# An antibody Fv against a RimJ/RimL family N-acetyltransferase

The target is a RimJ/RimL family protein N-acetyltransferase from Solirubrobacter. The site spans a helix, a neighbouring strand and nearby loops. All structures and binding outcomes here come from computation, not experiment.

Target sequence: MPSLPIPEGLAREDVVLRRLRTRDAGPFAAAFREDPTLGVLIGADEDPTENGVRRFIARQPGLRARGEFLGLAVTDTSRRPFLGHVMLHTIAWRHKRAEVGYWLVPAARGHRVGHTAVSLLVDWAFATLELDRIEITTTPDNAPARALAHSLGFEQEGVMVSRNLERGRRVDVVLLARLRK

Starting Fv: VH: EVQLQESGPSLVKPSQTLSLTCSVTGDIDEFDQFSWIRKFPGNKLEYMGYIRGNGTIRYHPSLKSRISITRDTSKNQYYLQLNSVTTEDTATYYCARNFLDYWGQGTSVTVSS VL: DIVLTQSPATLSVTPGDSVSLSCRASQSVYKLVHWYQQKSHESPRLLIKYASTLESGIPSRFSGSGSGTDFTLSINSVETEDFGMYFCQQDLQYPVTFGGGTKLEIK

Predicted structure:
Amino acid sequence: MPSLPIPEGLAREDVVLRRLRTRDAGPFAAAFREDPTLGVLIGADEDPTENGVRRFIARQPGLRARGEFLGLAVTDTSRRPFLGHVMLHTIAWRHKRAEVGYWLVPAARGHRVGHTAVSLLVDWAFATLELDRIEITTTPDNAPARALAHSLGFEQEGVMVSRNLERGRRVDVVLLARLRK
Amino acid sequence: EVQLQESGPSLVKPSQTLSLTCSVTGDIDEFDQFSWIRKFPGNKLEYMGYIRGNGTIRYHPSLKSRISITRDTSKNQYYLQLNSVTTEDTATYYCARNFLDYWGQGTSVTVSS
Amino acid sequence: DIVLTQSPATLSVTPGDSVSLSCRASQSVYKLVHWYQQKSHESPRLLIKYASTLESGIPSRFSGSGSGTDFTLSINSVETEDFGMYFCQQDLQYPVTFGGGTKLEIK
């Protein structure tokens, strides 16, 4: 399995992507307390605790080394605040395919931050990892995520019935995809 | 601000090809989607297919053998061709952007001898 | 394809009446239903998106509700400008589909 490098210099329109840092654990966990719907929208089994996020951050070098997961903090040009999380996951190297996901802290929403952050990672993944296909999956009623995927050139391919088990329930999942030019 | 306007013949004979143009003014993103929809006599609406600014195309399966949607990016024009028309293709034809939140004014087409 | 069934086909009312128009989907479409108004000689106009969200510029007498398979467009105190056709549309699956419409007409 190829390792995943940390992307260098991913920035545009005052949006910067950087590696997750231990100091992000507080604001990462706080976002789920500030918006109780967030965990449901992103399909989390439970809301993360600050200690849980610290452990998640500590695992990142190993996950990258194994080519399993690339998680980045969304931040501004100062690189200090945690504005959200963008990730490449569910990576199938044999098929040159991966999924991208994202979420933003409540205060960062509505300013094109999500659009720019996802665009940066997707473009980098196509160019640097030579992926042929990148997917976004989301719940059918997540209108913001579906609109963002559309604006980034993703095409809806279908609804996967009963795809996931989330918080004790079977849920349907919308599949959107973008192919390498 | 984006504006859409359909144009083309109002009368086409059976077995001919219907050709329509959607003229778009304003800034176009390469991922903007332009759809063709038609409304039959009796008020039935049918989604026909779309093209994006980057050329990505998707057709309604029932029309796949007869339909072609193309573009000329230098003119910001999007074209519908429907081959081998019959009187059942008589309809008002619309183009619409993205999530169908804005529609052109439509162009009425009659297929008749 | 997901079939949307609108009822009634025609609804005759006097201005000032309050009305409800029904849209039923052949399978769950969650809240991914949009409502359009089309007056004579005009293009469809988006009224309600995602079952219940009022589009900007649409009068507050319009409202939408429902999820799953059953959806309702409500007009509180119909005005003379409201007469025309009303269509629901599902946005869950390609190809998107429309209901057969409800004609709202003056009694």

Numbering is sequential along each chain. H: and L: mark the binder's heavy and light chains, and unprefixed residues belong to the target. Each trial modifies the parent sequence, meaning the best design so far.

## The strand and the Pro140 loop

The first trial is H:Y50N+L:L92M. H:Tyr50, in CDR-H2, packs against and hydrogen-bonds to Glu155. L:Leu92, in CDR-L3, rests on Val159 and makes a backbone hydrogen bond to Gln156. The pair seems strongly unfavorable to predicted binding. No reliable pose emerges. Asparagine may fall short of Glu155, but methionine could also be responsible.

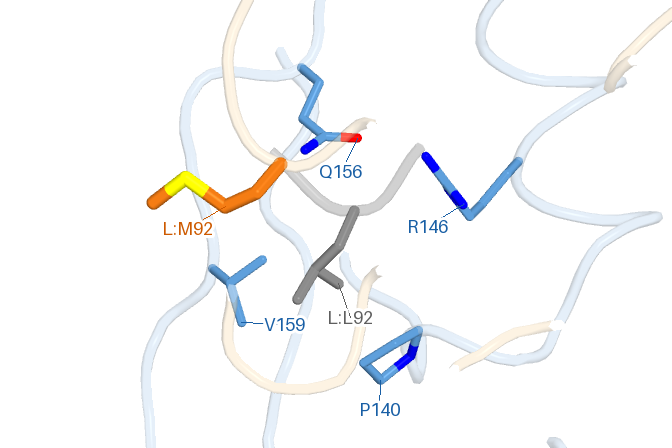
L:L92M near Pro140, Arg146, Gln156 and Val159, with the old side chain gray, the new one orange and target residues blue. Here and below, any dashes link polar atoms that lie close in one sampled model; the discussion ignores those that don't recur across predictions.

L:Y30L replaces a CDR-L1 tyrosine that lies against Pro140 and Asp172 and hydrogen-bonds to the latter. It shifts predicted binding sharply for the worse, and the pose becomes uncertain. Leucine has neither the flat ring nor the hydroxyl, and probably cannot serve both partners.

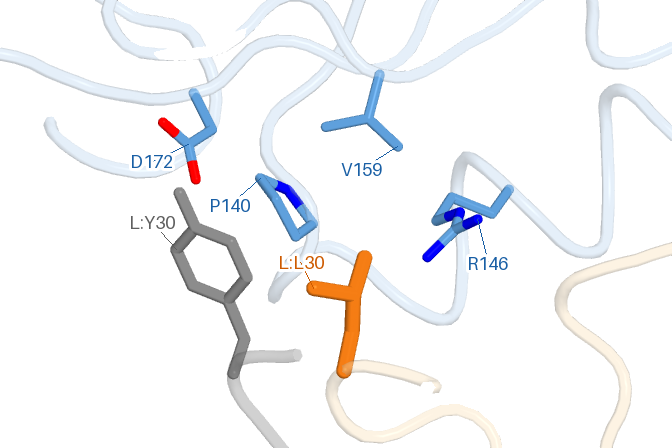
L:Y30L near Pro140, Arg146, Val159 and Asp172.

H:Y50N+L:Y30R replaces the tyrosines facing Glu155 and Asp172 together. Judged against the parent sequence, the modelled hold is far looser, with no dependable pose. Arginine could in principle pair with Asp172, but that does not make up for losing both rings.

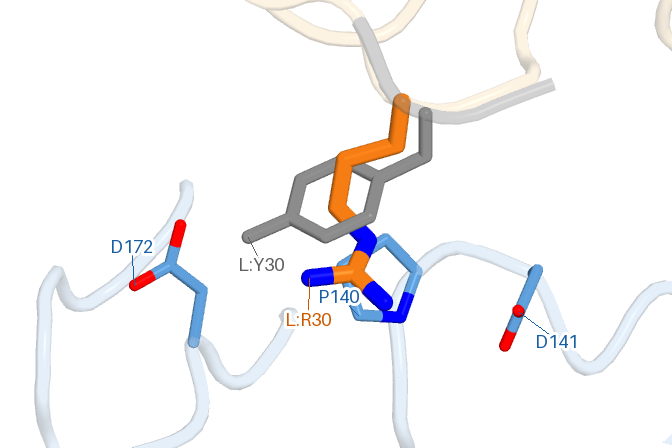
L:Y30R laid onto the earlier design's pose, near Pro140, Asp141 and Asp172.

## The heavy-chain rim and the helix

H:D29T+H:N54T alters CDR-H1 and CDR-H2 residues with no consistent target contact. The interface is predicted to become stronger, and this variant becomes the parent sequence. Neither threonine settles on the target, while H:Tyr50 loses its packing on Glu155 and H:Arg58 its hydrogen bond to the Gln156 backbone. The contacts do not explain the gain.

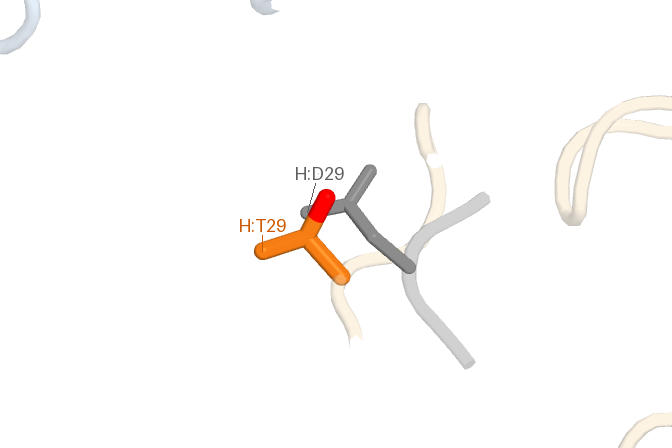
H:D29T, with no target residue close enough to draw.

H:Y50R+H:F99Y changes the hydrogen-bond partner of Glu155 and the CDR-H3 ring lying on Ala147 and His150. The combination appears highly unfavorable to computed binding, and no trustworthy pose results. A second arginine beside H:Arg52 might crowd Glu155, though the added hydroxyl may also contribute.

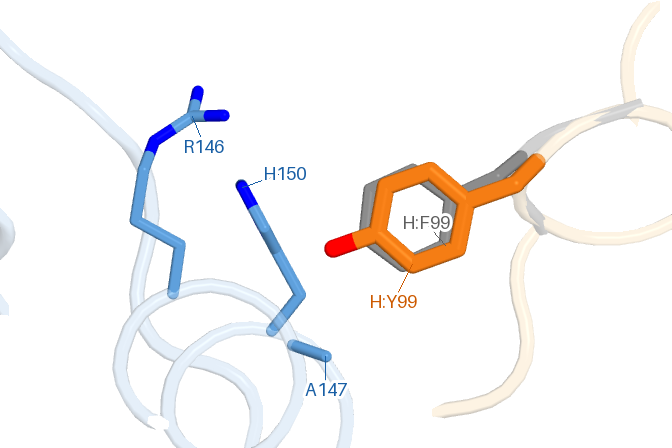
H:F99Y near Arg146, Ala147 and His150.

In H:R58A+L:L92F, the original arginine only grazes Gln156, while the leucine packs on Val159. Predicted binding shifts steeply downward, and the Fv cannot be placed with confidence. Phenylalanine may be too bulky here, or the arginine may matter more than its light contact suggests.

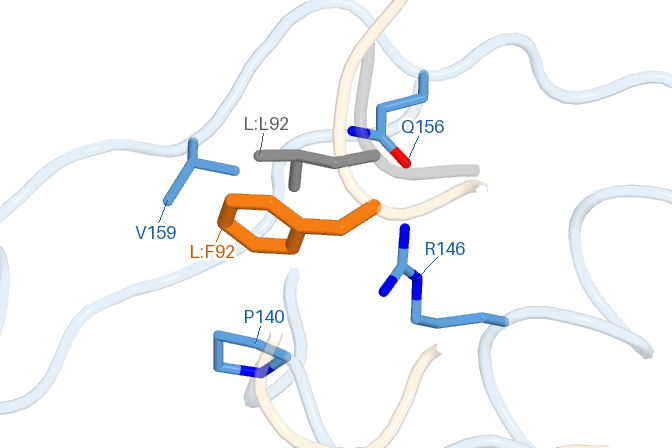
L:L92F near Pro140, Arg146, Gln156 and Val159.

H:T56S+H:F99L trims a threonine that brushes Glu155 and the ring covering Ala147 and His150. The modelled hold is looser than that of the parent sequence. Serine still brushes Glu155, while leucine keeps His150 but loses Ala147. Reduced coverage of the helix is a plausible cause, although serine's share is unknown.

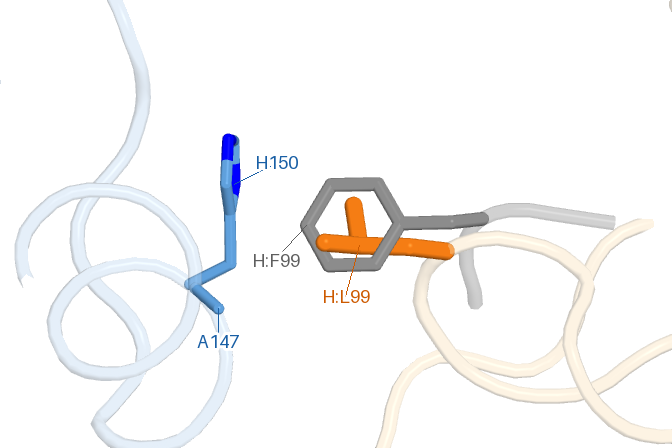
H:F99L near Ala147 and His150.

## Hydrophobic contacts across the site

L:L92I swaps the leucine on Val159 for its isomer. The computed interface becomes stronger, and the substitution is carried forward. Isoleucine keeps the Val159 packing and the backbone bond to Gln156. Elsewhere, L:Asp91 gains a salt bridge to Arg146, and H:Arg52 and H:Thr56 pack on Glu155. Beta branching may steady CDR-L3 and help seat the whole Fv.

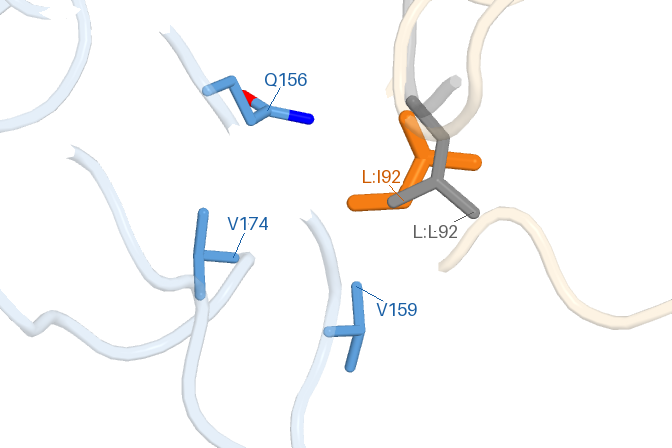
L:L92I near Gln156, Val159 and Val174.

Next is H:F31L+H:N98D. H:Phe31 covers Ser151, Leu152, Gly153 and Arg178 at the helix end, and H:Asn98 packs against and hydrogen-bonds to His150. The pair looks very unfavorable to predicted binding, leaving no credible pose. Either the smaller hydrophobe or a partly buried charge could be the cause.

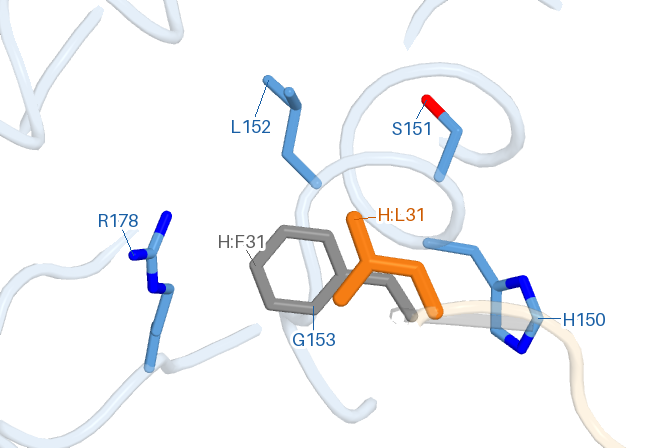
H:F31L near His150, Ser151, Leu152, Gly153 and Arg178.

H:T29D+L:L32V restores aspartate at a position without stable contacts and shortens a CDR-L1 leucine lying on Arg146. Predicted binding shifts favorably, and both substitutions enter the parent sequence. The aspartate skims Ser151 and the valine packs on Pro140. L:Lys31 and L:Tyr50 now meet Asp141, the former also through a backbone hydrogen bond, while H:Phe31 leaves Arg178 and L:Asp91 loses a backbone bond to Gln156. The smaller valine may let the light chain approach the loop, but its effect is not isolated.

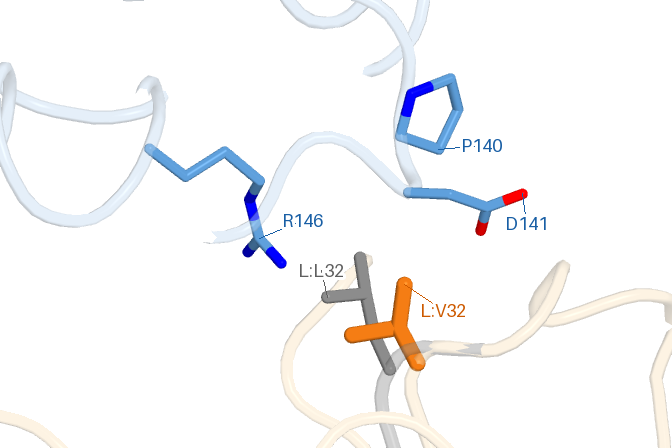
L:L32V near Pro140, Asp141 and Arg146.

H:F99L+L:I92L puts leucine in place of both the ring on Ala147 and His150 and the isoleucine on Pro140 and Val159. Against the parent sequence, the computed hold is much looser. Both leucines keep those contacts, yet packing is lost between H:Phe31 and Ser151, L:Tyr30 and Val159, and L:Tyr50 and Asp141. Side-chain shape here probably affects how distant residues sit.

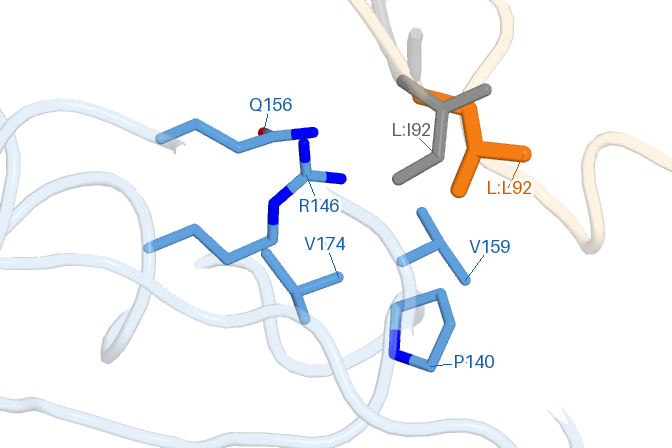
L:I92L near Pro140, Arg146, Gln156, Val159 and Val174.

## Around His150

H:F99Y, now alone, adds a hydroxyl to the ring on Ala147 and His150. The interface is predicted to become weaker. Tyrosine keeps the packing and hydrogen-bonds to the backbone of Arg146 and Ala147, while H:Phe31 regains Arg178. His150 gains a hydrogen bond from H:Gln33 but loses those with H:Arg52 and H:Asn98. The new bonds apparently do not repay that rearrangement.

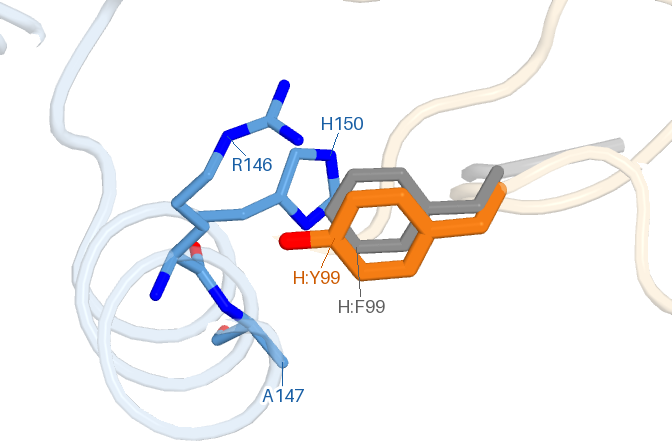
H:F99Y near Arg146, Ala147 and His150.

H:R52V+L:Y30T replaces two well-connected residues. H:Arg52 hydrogen-bonds to His150 and to the backbone of His150 and Phe154, packs along Gly153 and Glu155, and forms a salt bridge with Glu155. L:Tyr30 spans Pro140, Val159 and Asp172. The pair seems severely unfavorable to modelled binding, and no firm pose is found. Both replacements are probably too short for these partners.

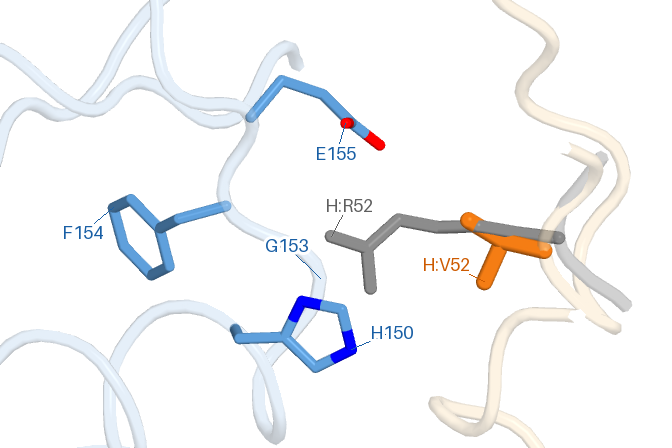
H:R52V laid onto the earlier design's pose, near His150, Gly153, Phe154 and Glu155.

H:N98H exchanges the amide bonded to His150 for an imidazole. It shifts predicted binding unfavorably. Histidine still packs on His150, but the hydrogen bond disappears, as does the salt bridge between L:Asp91 and Arg146. The compact amide likely offers better geometry.

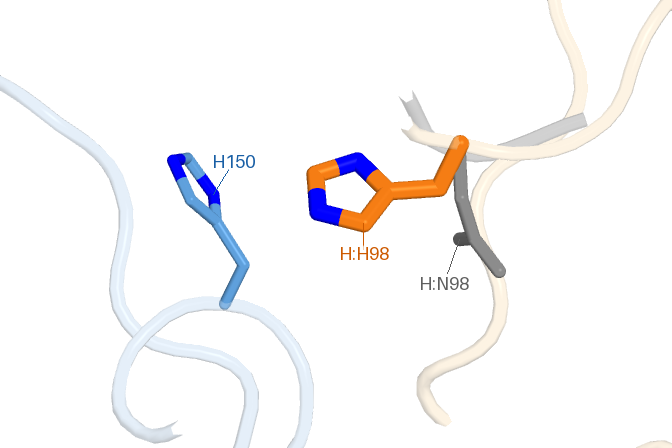
H:N98H near His150.

## The charged contacts

L:Y30F+L:D91L removes the hydroxyl bonded to Asp172 and the carboxylate paired with Arg146. The modelled hold is far looser than the parent sequence's, and the pose is unresolved. Leaving charged target residues against nonpolar groups is probably costly, though the two losses cannot be separated.

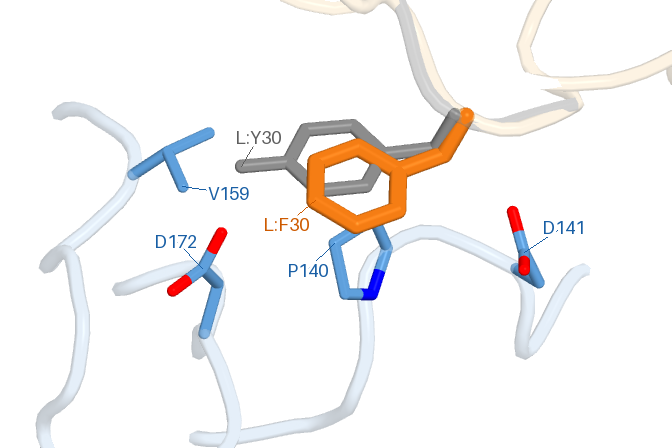
L:Y30F laid onto the earlier design's pose, near Pro140, Asp141, Val159 and Asp172.

H:R58E+L:V32L changes the arginine, now bonded to the Gln156 backbone again, and the valine on Pro140. The computed interface becomes much weaker, with no convincing pose. Earlier designs accommodated this leucine, so suspicion falls on glutamate, which cannot donate that hydrogen bond and may be repelled by Glu155.

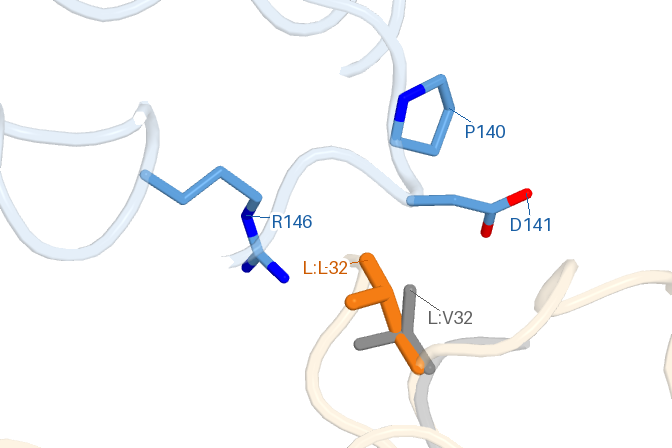
L:V32L laid onto the earlier design's pose, near Pro140, Asp141 and Arg146.

H:R52S+H:F99L shrinks the arginine linking His150 to Glu155 and the ring on Ala147 and His150. This appears strongly unfavorable to predicted binding. Serine keeps only a hydrogen bond to Glu155, and leucine scarcely reaches His150. H:Phe31 picks up Arg178, but H:Arg58 loses Gln156, L:Tyr50 loses Asp141, and the Arg146 salt bridge breaks. Weakening both helix contacts may unseat the rest.

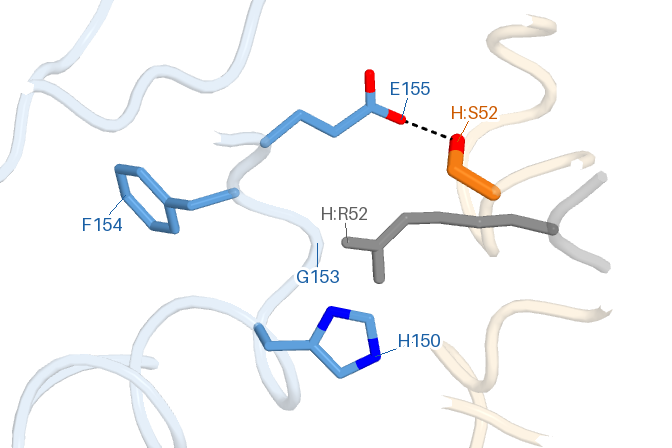
H:R52S near His150, Gly153, Phe154 and Glu155.

## What the target wants

The best design differs from the start by H:N54T+L:L32V+L:L92I. It is predicted to bind far better, with a confidently modelled interface.

Final Fv: VH: EVQLQESGPSLVKPSQTLSLTCSVTGDIDEFDQFSWIRKFPGNKLEYMGYIRGTGTIRYHPSLKSRISITRDTSKNQYYLQLNSVTTEDTATYYCARNFLDYWGQGTSVTVSS VL: DIVLTQSPATLSVTPGDSVSLSCRASQSVYKVVHWYQQKSHESPRLLIKYASTLESGIPSRFSGSGSGTDFTLSINSVETEDFGMYFCQQDIQYPVTFGGGTKLEIK

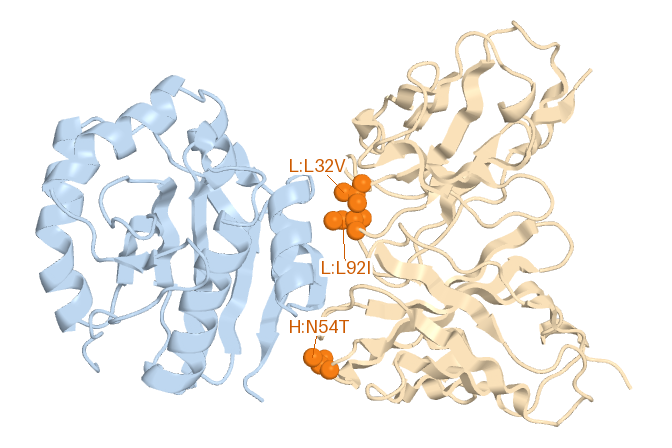
The final complex, with the target pale blue, the binder pale orange and side chains differing from the start as orange spheres.

On the heavy chain, the predictions favor the long, cationic H:Arg52 bridging His150 and Glu155, the amide of H:Asn98 at His150, and phenylalanines at H:99 and H:31 covering the helix. H:Tyr50 and H:Arg58 supply hydrogen bonds along the strand. On the light chain, they favor L:Tyr30 across Pro140 and Asp172, acidic L:Asp91 against Arg146, and compact, beta-branched L:Ile92 and L:Val32 on the Pro140 and Val159 surface.

The single-substitution evidence supports isoleucine over leucine at L:92, tyrosine over leucine at L:30, asparagine over histidine at H:98, and phenylalanine over tyrosine at H:99. The other preferences rest on contacts and paired trials. Overall, the predictions argue against shrinking the aromatic residues, removing the partners of Glu155, Arg146 and Asp172, or adding hydrogen bonds that disturb those already around His150.